User: The target is deoxyuridine 5'-triphosphate nucleotidohydrolase from Fusobacterium nucleatum subsp. nucleatum.

Target sequence: MKKVQVKVIREEGVELPKYETEGSAGMDVRANIKESITLKSLERILVPTGLKVAIPEGYEIQVRPRSGLAIKHGITMLNTPGTVDSDYRGELKVIVVNLSNEAYTIEPNERIGQFVLNKIEQIEFVEVEELDSTERGESGFGHTGK

Starting minibinder: DYRDLSVEEEQGLQEEYRANFRKAFAEVRDGSPDDTIPGMTPAQILRALDRLQAELDRMFDEAIREAAQ

Modelled complex:
């Protein structure tokens, strides 16, 4: 798999995220907290990661939940799928939310989410007066009036 | 690991989380002081909840398909 270099600064004691397998789409990111935090149902907290990155132009990092935490425990992230733009230099933080009816305790260094690097493109509009017809055409939400 | 869950179990969890999404939307829309997140406006939080709901629905769709096999 082709790799893209991303410069990183980490706080002392913070483990760099890594891909668990050669084919993994994302890296697990860990909670950089000193003491356990218990989230009641619907609570939302800001969790630091201890990481700052320089994403190369033409890329973004998406923040995604870990499927096991999200499905089994309702622990996911408000900034998912969130975009970290290539010009952002602040600390990467994850907004964790508990969607279950049960309290959940986040431990220090627990893997709480994923970073996925994606290549992105910008739109260059070419204004026209008409669009080509297709089989799908306007069958969905076509050009309905006011 | 969610792969030990049955279709019924996964559907039950999905419904529970959807109900809680509805509550979260209402709380943010009503401007509750407890729903503030540093650095985010209410509008940003509502957009984030919308995106999260879509992502969770995709994850549950996949999990339910796998459990049904």
């Amino acid at each position: 798999m082709k790799k893209v270099q991303v410069k990183v600064i980490r706080e002392e004691g913070v483990e760099l995220p890594k891909y668990e397998t050669e084919g993994s789409a994302g890296m697990d990111v860990r909670a950089n907290i000193k003491e356990s935090i218990t989230l009641k149902s619907l609570e939302r907290i800001l969790v630091p990661t201890g990481l700052k990155v320089a994403i190369p132009e033409g890329y973004e990092i998406q923040v995604r939940p870990r499927s096991g935490l999200a499905i089994k425990h309702g622990i996911t992230m408000l900034n998912t799928p969130g975009t970290v733009d290539s010009d952002y230099r602040g600390e990467l933080k994850v907004i964790v939310v508990n969607l279950s009816n049960e309290a959940y305790t986040i431990e220090p260094n627990e893997r709480i989410g994923q970073f996925v690097l994606n290549k992105i493109e910008q739109i260059e509009f070419v204004e026209v007066e008409e669009l080509d017809s297709t089989e799908r055409g306007e069958s969905g939400f076509g050009h309905t009036g006011k | 690991d969610y792969r030990d869950l049955s279709v019924e179990e996964e559907q039950g969890l999905q419904e529970e989380y959807r109900a809680n999404f509805r509550k979260a939307f209402a709380e943010v829309r009503d401007g509750s002081p407890d729903d503030t997140i540093p650095g985010m406006t209410p509008a940003q939080i509502l957009r984030a909840l919308d995106r999260l709901q879509a992502e969770l629905d995709r994850m549950f769709d996949e999990a339910i398909r796998e459990a049904a096999q």

All structures and binding outcomes here are computed predictions, with no measurements behind them.

What does the binder swap A63I do?

Reply: Predicted affinity falls. Ala63, on the binder's second helix, only grazes the target's Ile71, and with isoleucine there the calculation finds no reliable bound arrangement. A larger, branched side chain may be hard to fit at this spot. The starting design remains the running best.

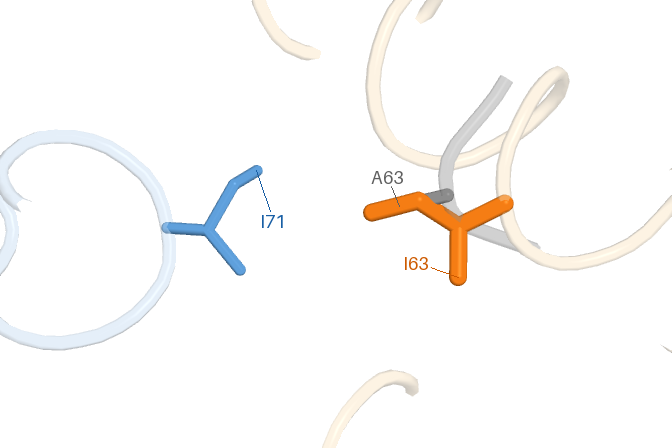
A63I beside the target's Ile71, with the old side chain in gray, the new one in orange and the target in blue. Each close-up shows one of several predicted models, with close polar atoms joined by dashes; a bond that most other predictions lack is treated as absent in the text.

User: What about N20Q?

Reply: The mutant ranks far worse. On the binder's first helix, Asn20 rests against the target's Leu42 and Leu99 and hydrogen bonds to Asn101 and the Leu99 backbone. Glutamine keeps the amide, yet the mutant cannot be placed with confidence. Its extra methylene probably pushes the amide out of position for those bonds.

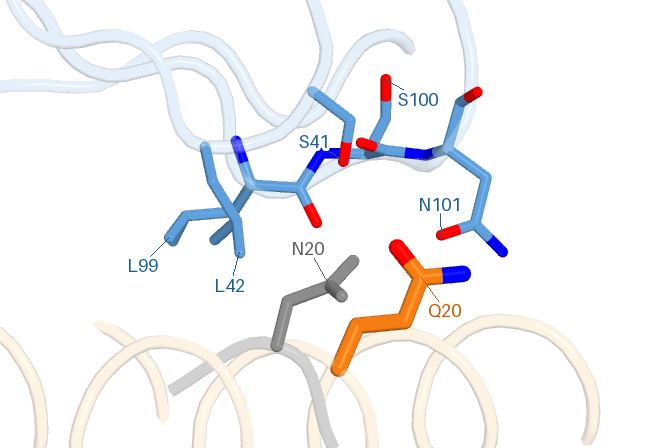
N20Q laid onto the earlier design's pose, near the target's Leu42, Leu99 and Asn101.

User: How does L5Q fare?

Reply: Predicted affinity is much lower. Leu5, in the binder's opening loop, lies against the target's Lys72, while the glutamine mutant has no dependable pose. Leucine may cover the hydrocarbon part of that lysine in a way that a polar amide cannot.

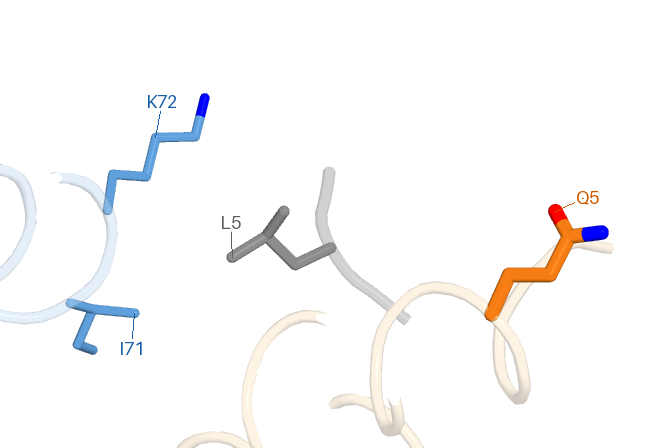
L5Q superimposed on the earlier pose, with the target's Ile71 and Lys72.

User: And K23I?

Reply: It is disfavored by the calculation. The binder's Lys23 reaches from the first helix to the target's Leu42, and after the swap the binding position is uncertain. A long, flexible lysine plausibly makes a contact that the shorter, stiffer isoleucine cannot reproduce.

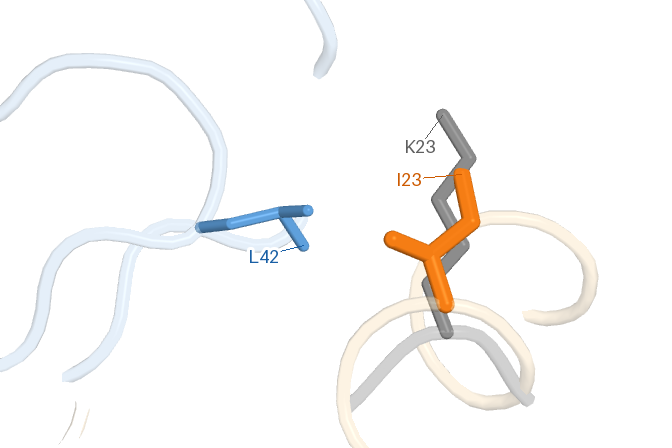
K23I next to the target's Leu42.

User: What happens with E27L?

Reply: Predicted affinity rises sharply, and this mutant becomes the running best. Glu27, on the binder's first helix, brushes the target's Leu42 and Arg44. Leucine brushes only Leu42, and the binder's Glu16 loses a hydrogen bond to the target's Asn101. These contacts do not explain so large a gain, though a nonpolar side chain may be a better neighbor for Leu42.

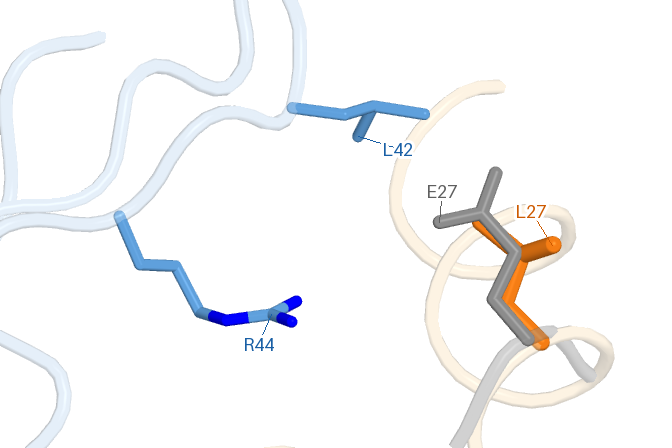
E27L with the target's Leu42 and Arg44.

User: What does L56F do on that background?

Reply: It ranks worse, so Leu56 stays. This leucine on the binder's second helix makes only light contact with the target's Ala70, Thr76 and Leu99, whereas phenylalanine presses against them. Closer contact brings no reward here, perhaps because the ring crowds the interface.

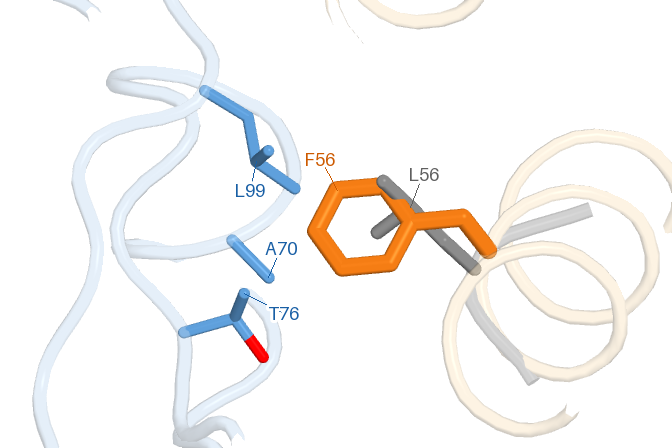
L56F among the target's Ala70, Thr76 and Leu99.

User: How about S6T and F60L together?

Reply: Predicted affinity falls steeply, and neither swap is kept. Binder loop position 6 has no lasting target contact as serine or threonine. Position 60, on the second helix, meets the target's Ile71 as either phenylalanine or leucine. The binder's Glu16 even regains its hydrogen bond to the target's Asn101, and the binder's Leu56 settles against the target's Ala70. The contacts leave the drop unexplained, and this pair cannot show which swap is responsible.

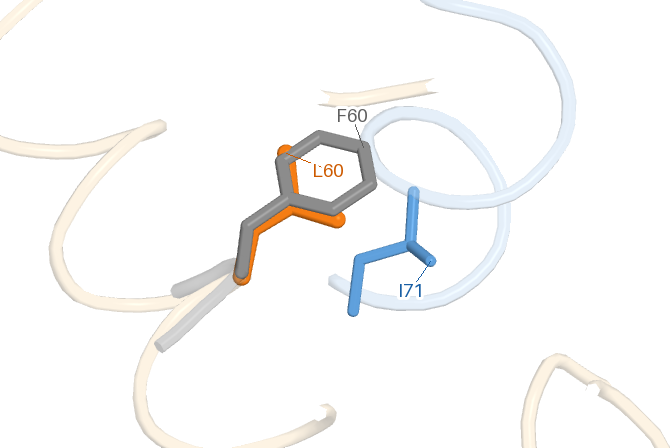
F60L beside the target's Ile71.

User: What comes of D35F?

Reply: The swap is favored by the calculation and joins E27L in the running best. Asp35, in the loop between the binder's helices, touches the target's Arg44 and forms a salt bridge with it. Phenylalanine gives up the charge pairing but still lies against Arg44, and it also reaches the target's Leu42 and Leu78. Covering this largely nonpolar patch appears to be worth more than the salt bridge.

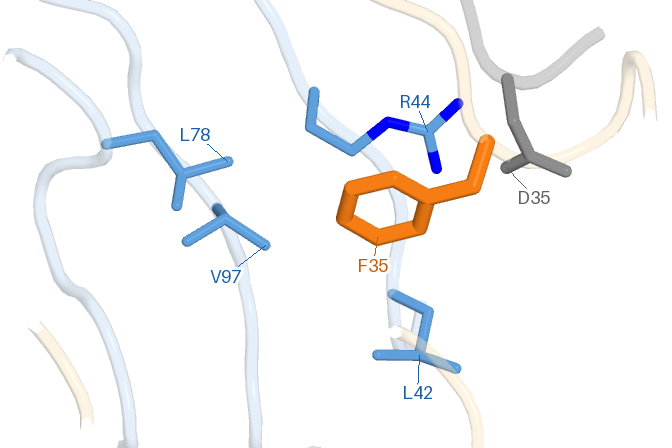
D35F with the target's Leu42, Arg44, Leu78 and Val97.

User: And E16Y?

Reply: This mutant ranks far worse. Glu16, on the binder's first helix, sits against the target's Asn101 and hydrogen bonds to its backbone. With tyrosine, no trustworthy pose emerges. The bulky ring is probably a poor substitute for a carboxylate beside this target loop.

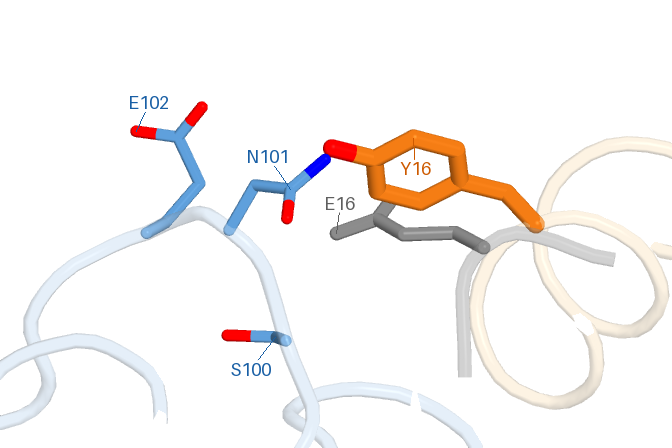
E16Y laid onto the earlier pose, near the target's Ser100, Asn101 and Glu102.

User: What do D30A and L52A do as a pair?

Reply: Predicted affinity is higher, and both enter the running best. Position 30, on the binder's first helix, has no persistent target contact before or after. On the second helix, Leu52 leans on the target's Thr76 and Leu78, while alanine just skims those residues and Met77. The binder's Tyr17 also gains a hydrogen bond to the backbone of the target's Lys72. A smaller side chain might let the binder seat differently, but neither swap can be credited alone.

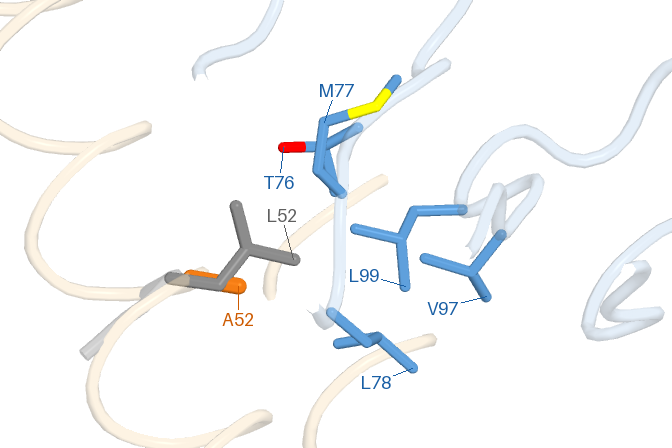
L52A facing the target's Thr76, Met77 and Leu78.

User: How does E55W compare?

Reply: Predicted affinity is about the same, and Glu55 is retained. From the binder's second helix, the glutamate forms a salt bridge with the target's Arg64 and touches Pro65. Tryptophan instead lies against Arg64, which may roughly make up for the lost interactions.

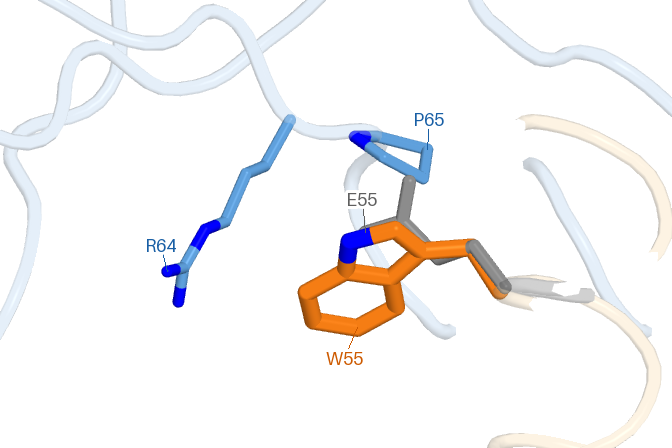
E55W with the target's Arg64 and Pro65.

User: What about F60L on its own?

Reply: It ranks about level with the running best and is not adopted. Leucine preserves the contact with the target's Ile71, which the binder's Met59 now touches too. The earlier drop with S6T and F60L could therefore stem from S6T, but the background has changed since, so that remains uncertain.

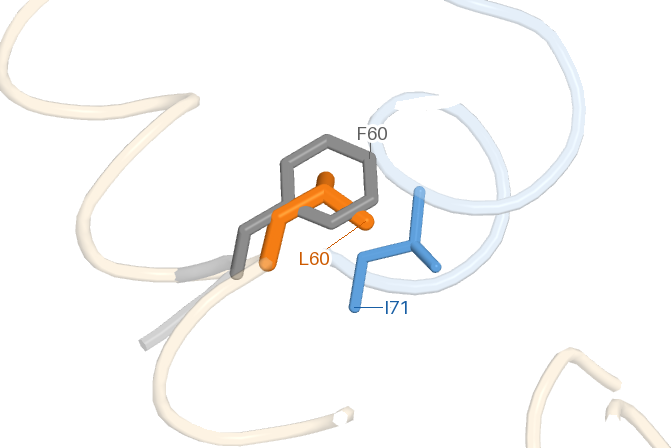
F60L against the target's Ile71.

User: What is the result of F35M?

Reply: Predicted affinity is far lower. The binder's Phe35 spans the target's Leu42, Arg44 and Leu78, whereas the methionine mutant has no convincing placement. Nonpolar character alone seems insufficient at this loop position, and the broad, rigid ring may be what suits the patch.

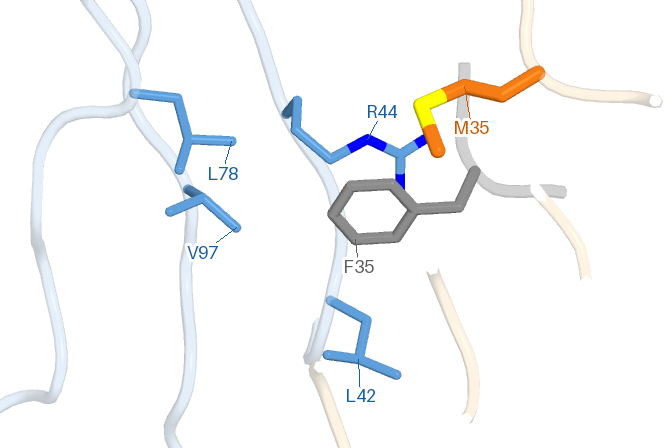
F35M superimposed on the earlier pose, with the target's Leu42, Arg44, Leu78 and Val97.

User: And F60N?

Reply: The ranking is essentially unchanged, so the running best stands. Asparagine keeps only a faint version of phenylalanine's contact with the target's Ile71, but the binder's Met59 and Ala63 now meet that residue. Elsewhere, binder Glu16 gains contact with target Ser100, and binder Tyr2 loses contact with target Ser67. Neighbors on the second helix may compensate for the missing ring.

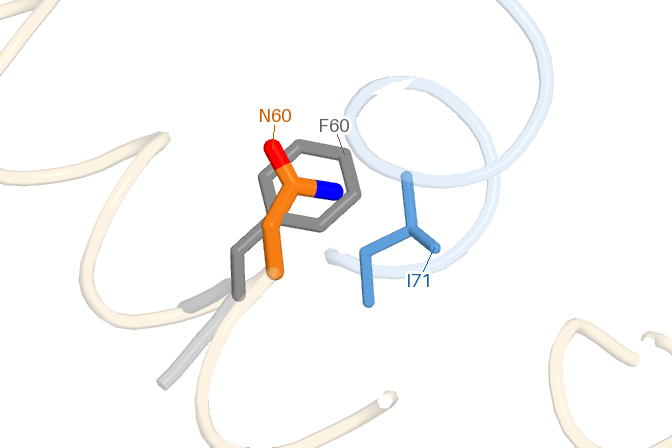
F60N near the target's Ile71.

User: What does N20Y give?

Reply: It is strongly disfavored by the calculation. The binder's Asn20 fits against the target's Leu42 and Leu99 while bonding to the Leu99 backbone and Asn101, and tyrosine leaves the complex without a well-defined pose. Together with N20Q, this suggests a site that needs a short side chain with precisely placed hydrogen bonding groups.

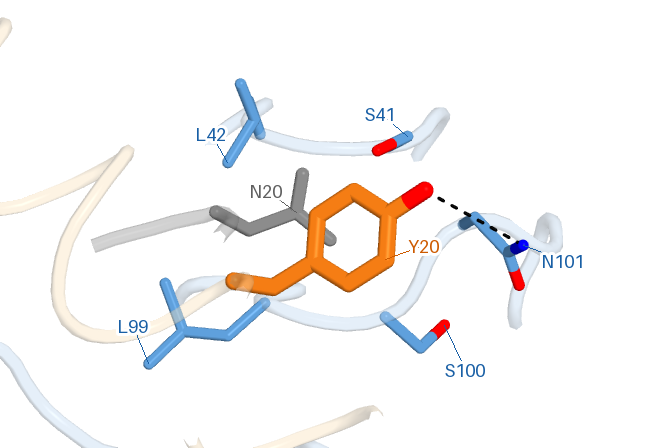
N20Y among the target's Leu42, Leu99 and Asn101.

User: How does Y2H turn out?

Reply: Predicted affinity holds roughly steady, and Tyr2 stays. In the binder's opening loop, tyrosine contacts the target's Ser67, Ile71 and Lys72, while histidine merely grazes Lys72. That packing apparently contributes less than its extent would suggest.

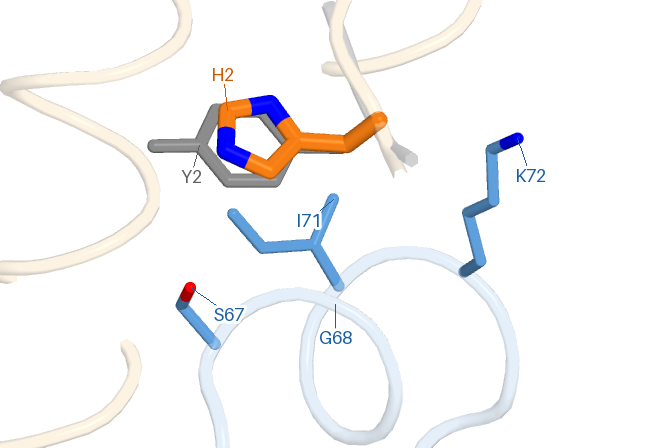
Y2H with the target's Ser67, Gly68, Ile71 and Lys72.

User: What about M59I?

Reply: The mutant ranks about the same and is not carried forward. On the binder's second helix, Met59 touches the target's Pro65 and Ser67, and isoleucine trades Pro65 for Ile71. The binder's Tyr17 also loses its hydrogen bond to the backbone of the target's Lys72. These changes either balance out or matter little.

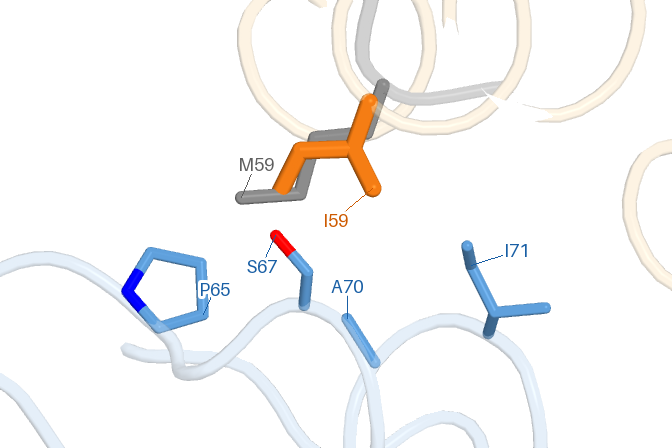
M59I near the target's Pro65, Ser67, Ala70 and Ile71.

User: And V28T with F60M?

Reply: Predicted affinity hardly moves, leaving the running best as it is. Position 28, on the binder's first helix, makes no consistent target contact with either side chain, and Met60 meets the target's Ile71 as phenylalanine does. The binder's Glu16, Met59 and Ala63 gain contacts with the target's Ser100, Ala70 and Ile71, respectively. Meanwhile, the target's Lys72 loses its hydrogen bond to the backbone of binder Asp1 and its contact with binder Tyr2. Gains and losses may cancel.

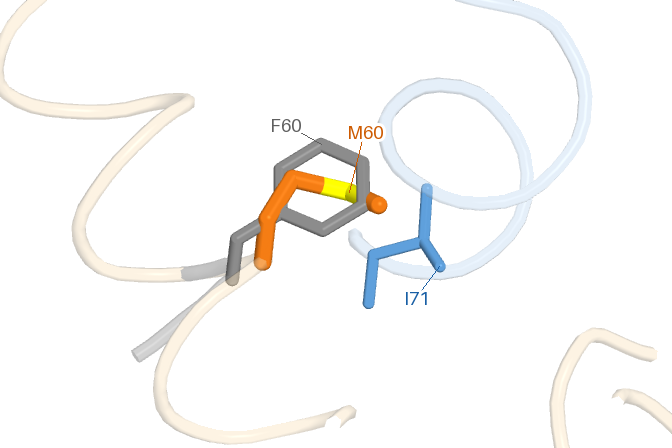
F60M beside the target's Ile71.

User: What does D1K do?

Reply: It ranks on a par with the running best, so Asp1 remains. The binder's first residue hydrogen bonds to the target's Lys72 through its own backbone, and that bond survives the swap. Lys1 and its neighbor Tyr2 both gain contact with the target's Gly68, but the new positive charge lies near the target's Arg66. Repulsion may offset the added packing.

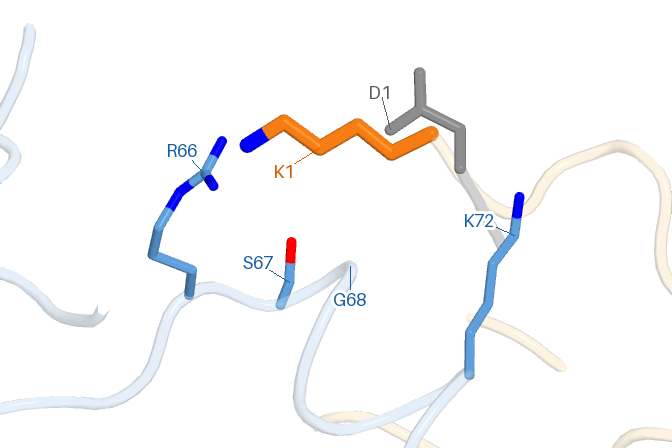
D1K with the target's Arg66, Gly68 and Lys72.

User: Which design is best overall?

Reply: It is the mutant carrying E27L, D30A, D35F and L52A, which has a confidently modelled interface and much higher predicted affinity than the start.

Its sequence: DYRDLSVEEEQGLQEEYRANFRKAFALVRAGSPDFTIPGMTPAQILRALDRAQAELDRMFDEAIREAAQ

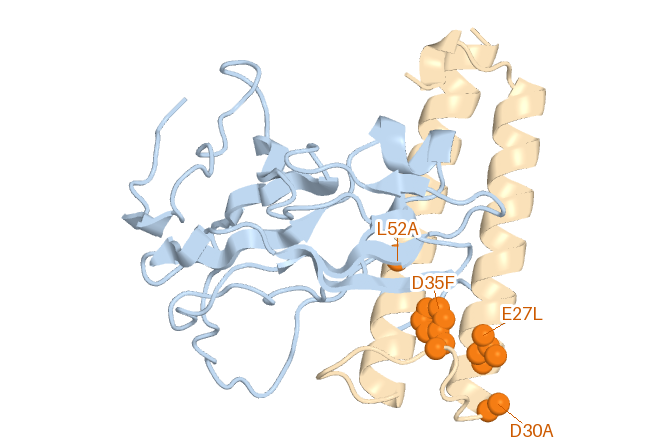
The whole final complex, with the target in pale blue, the binder in pale orange and the side chains that differ from the start as orange spheres.

User: What does this target want from a binder?

Reply: The predictions favor an aromatic ring at binder position 35, covering the target's Leu42, Arg44 and Leu78. The surrounding binder loop supports it: Asp34 and Thr36 bond through their backbones to the target's Arg44, and Ile37 adds nonpolar contact.

On the binder's first helix, they favor keeping Glu16 and the compact Asn20 for hydrogen bonds to the target loop from Leu99 to Asn101. Beside the target's Leu42, they prefer the long Lys23 and leucine over glutamate at binder position 27. The binder's Tyr17 bonds to the target backbone from Ile71 to Gly74, although no swap tests its importance.

On the second helix, modest size is favored at several positions: leucine over phenylalanine at 56, alanine over isoleucine at 63, and alanine at 52, at least alongside D30A. Binder positions 1, 2, 55, 59 and 60 tolerate the single swaps tried.

The predictions argue against enlarging the binder's Asn20, putting tyrosine at 16, replacing Leu5 with glutamine, trading Phe35 for methionine, or combining S6T with F60L. Extra contact alone is a poor guide to predicted affinity here, and side chain shape appears to matter more.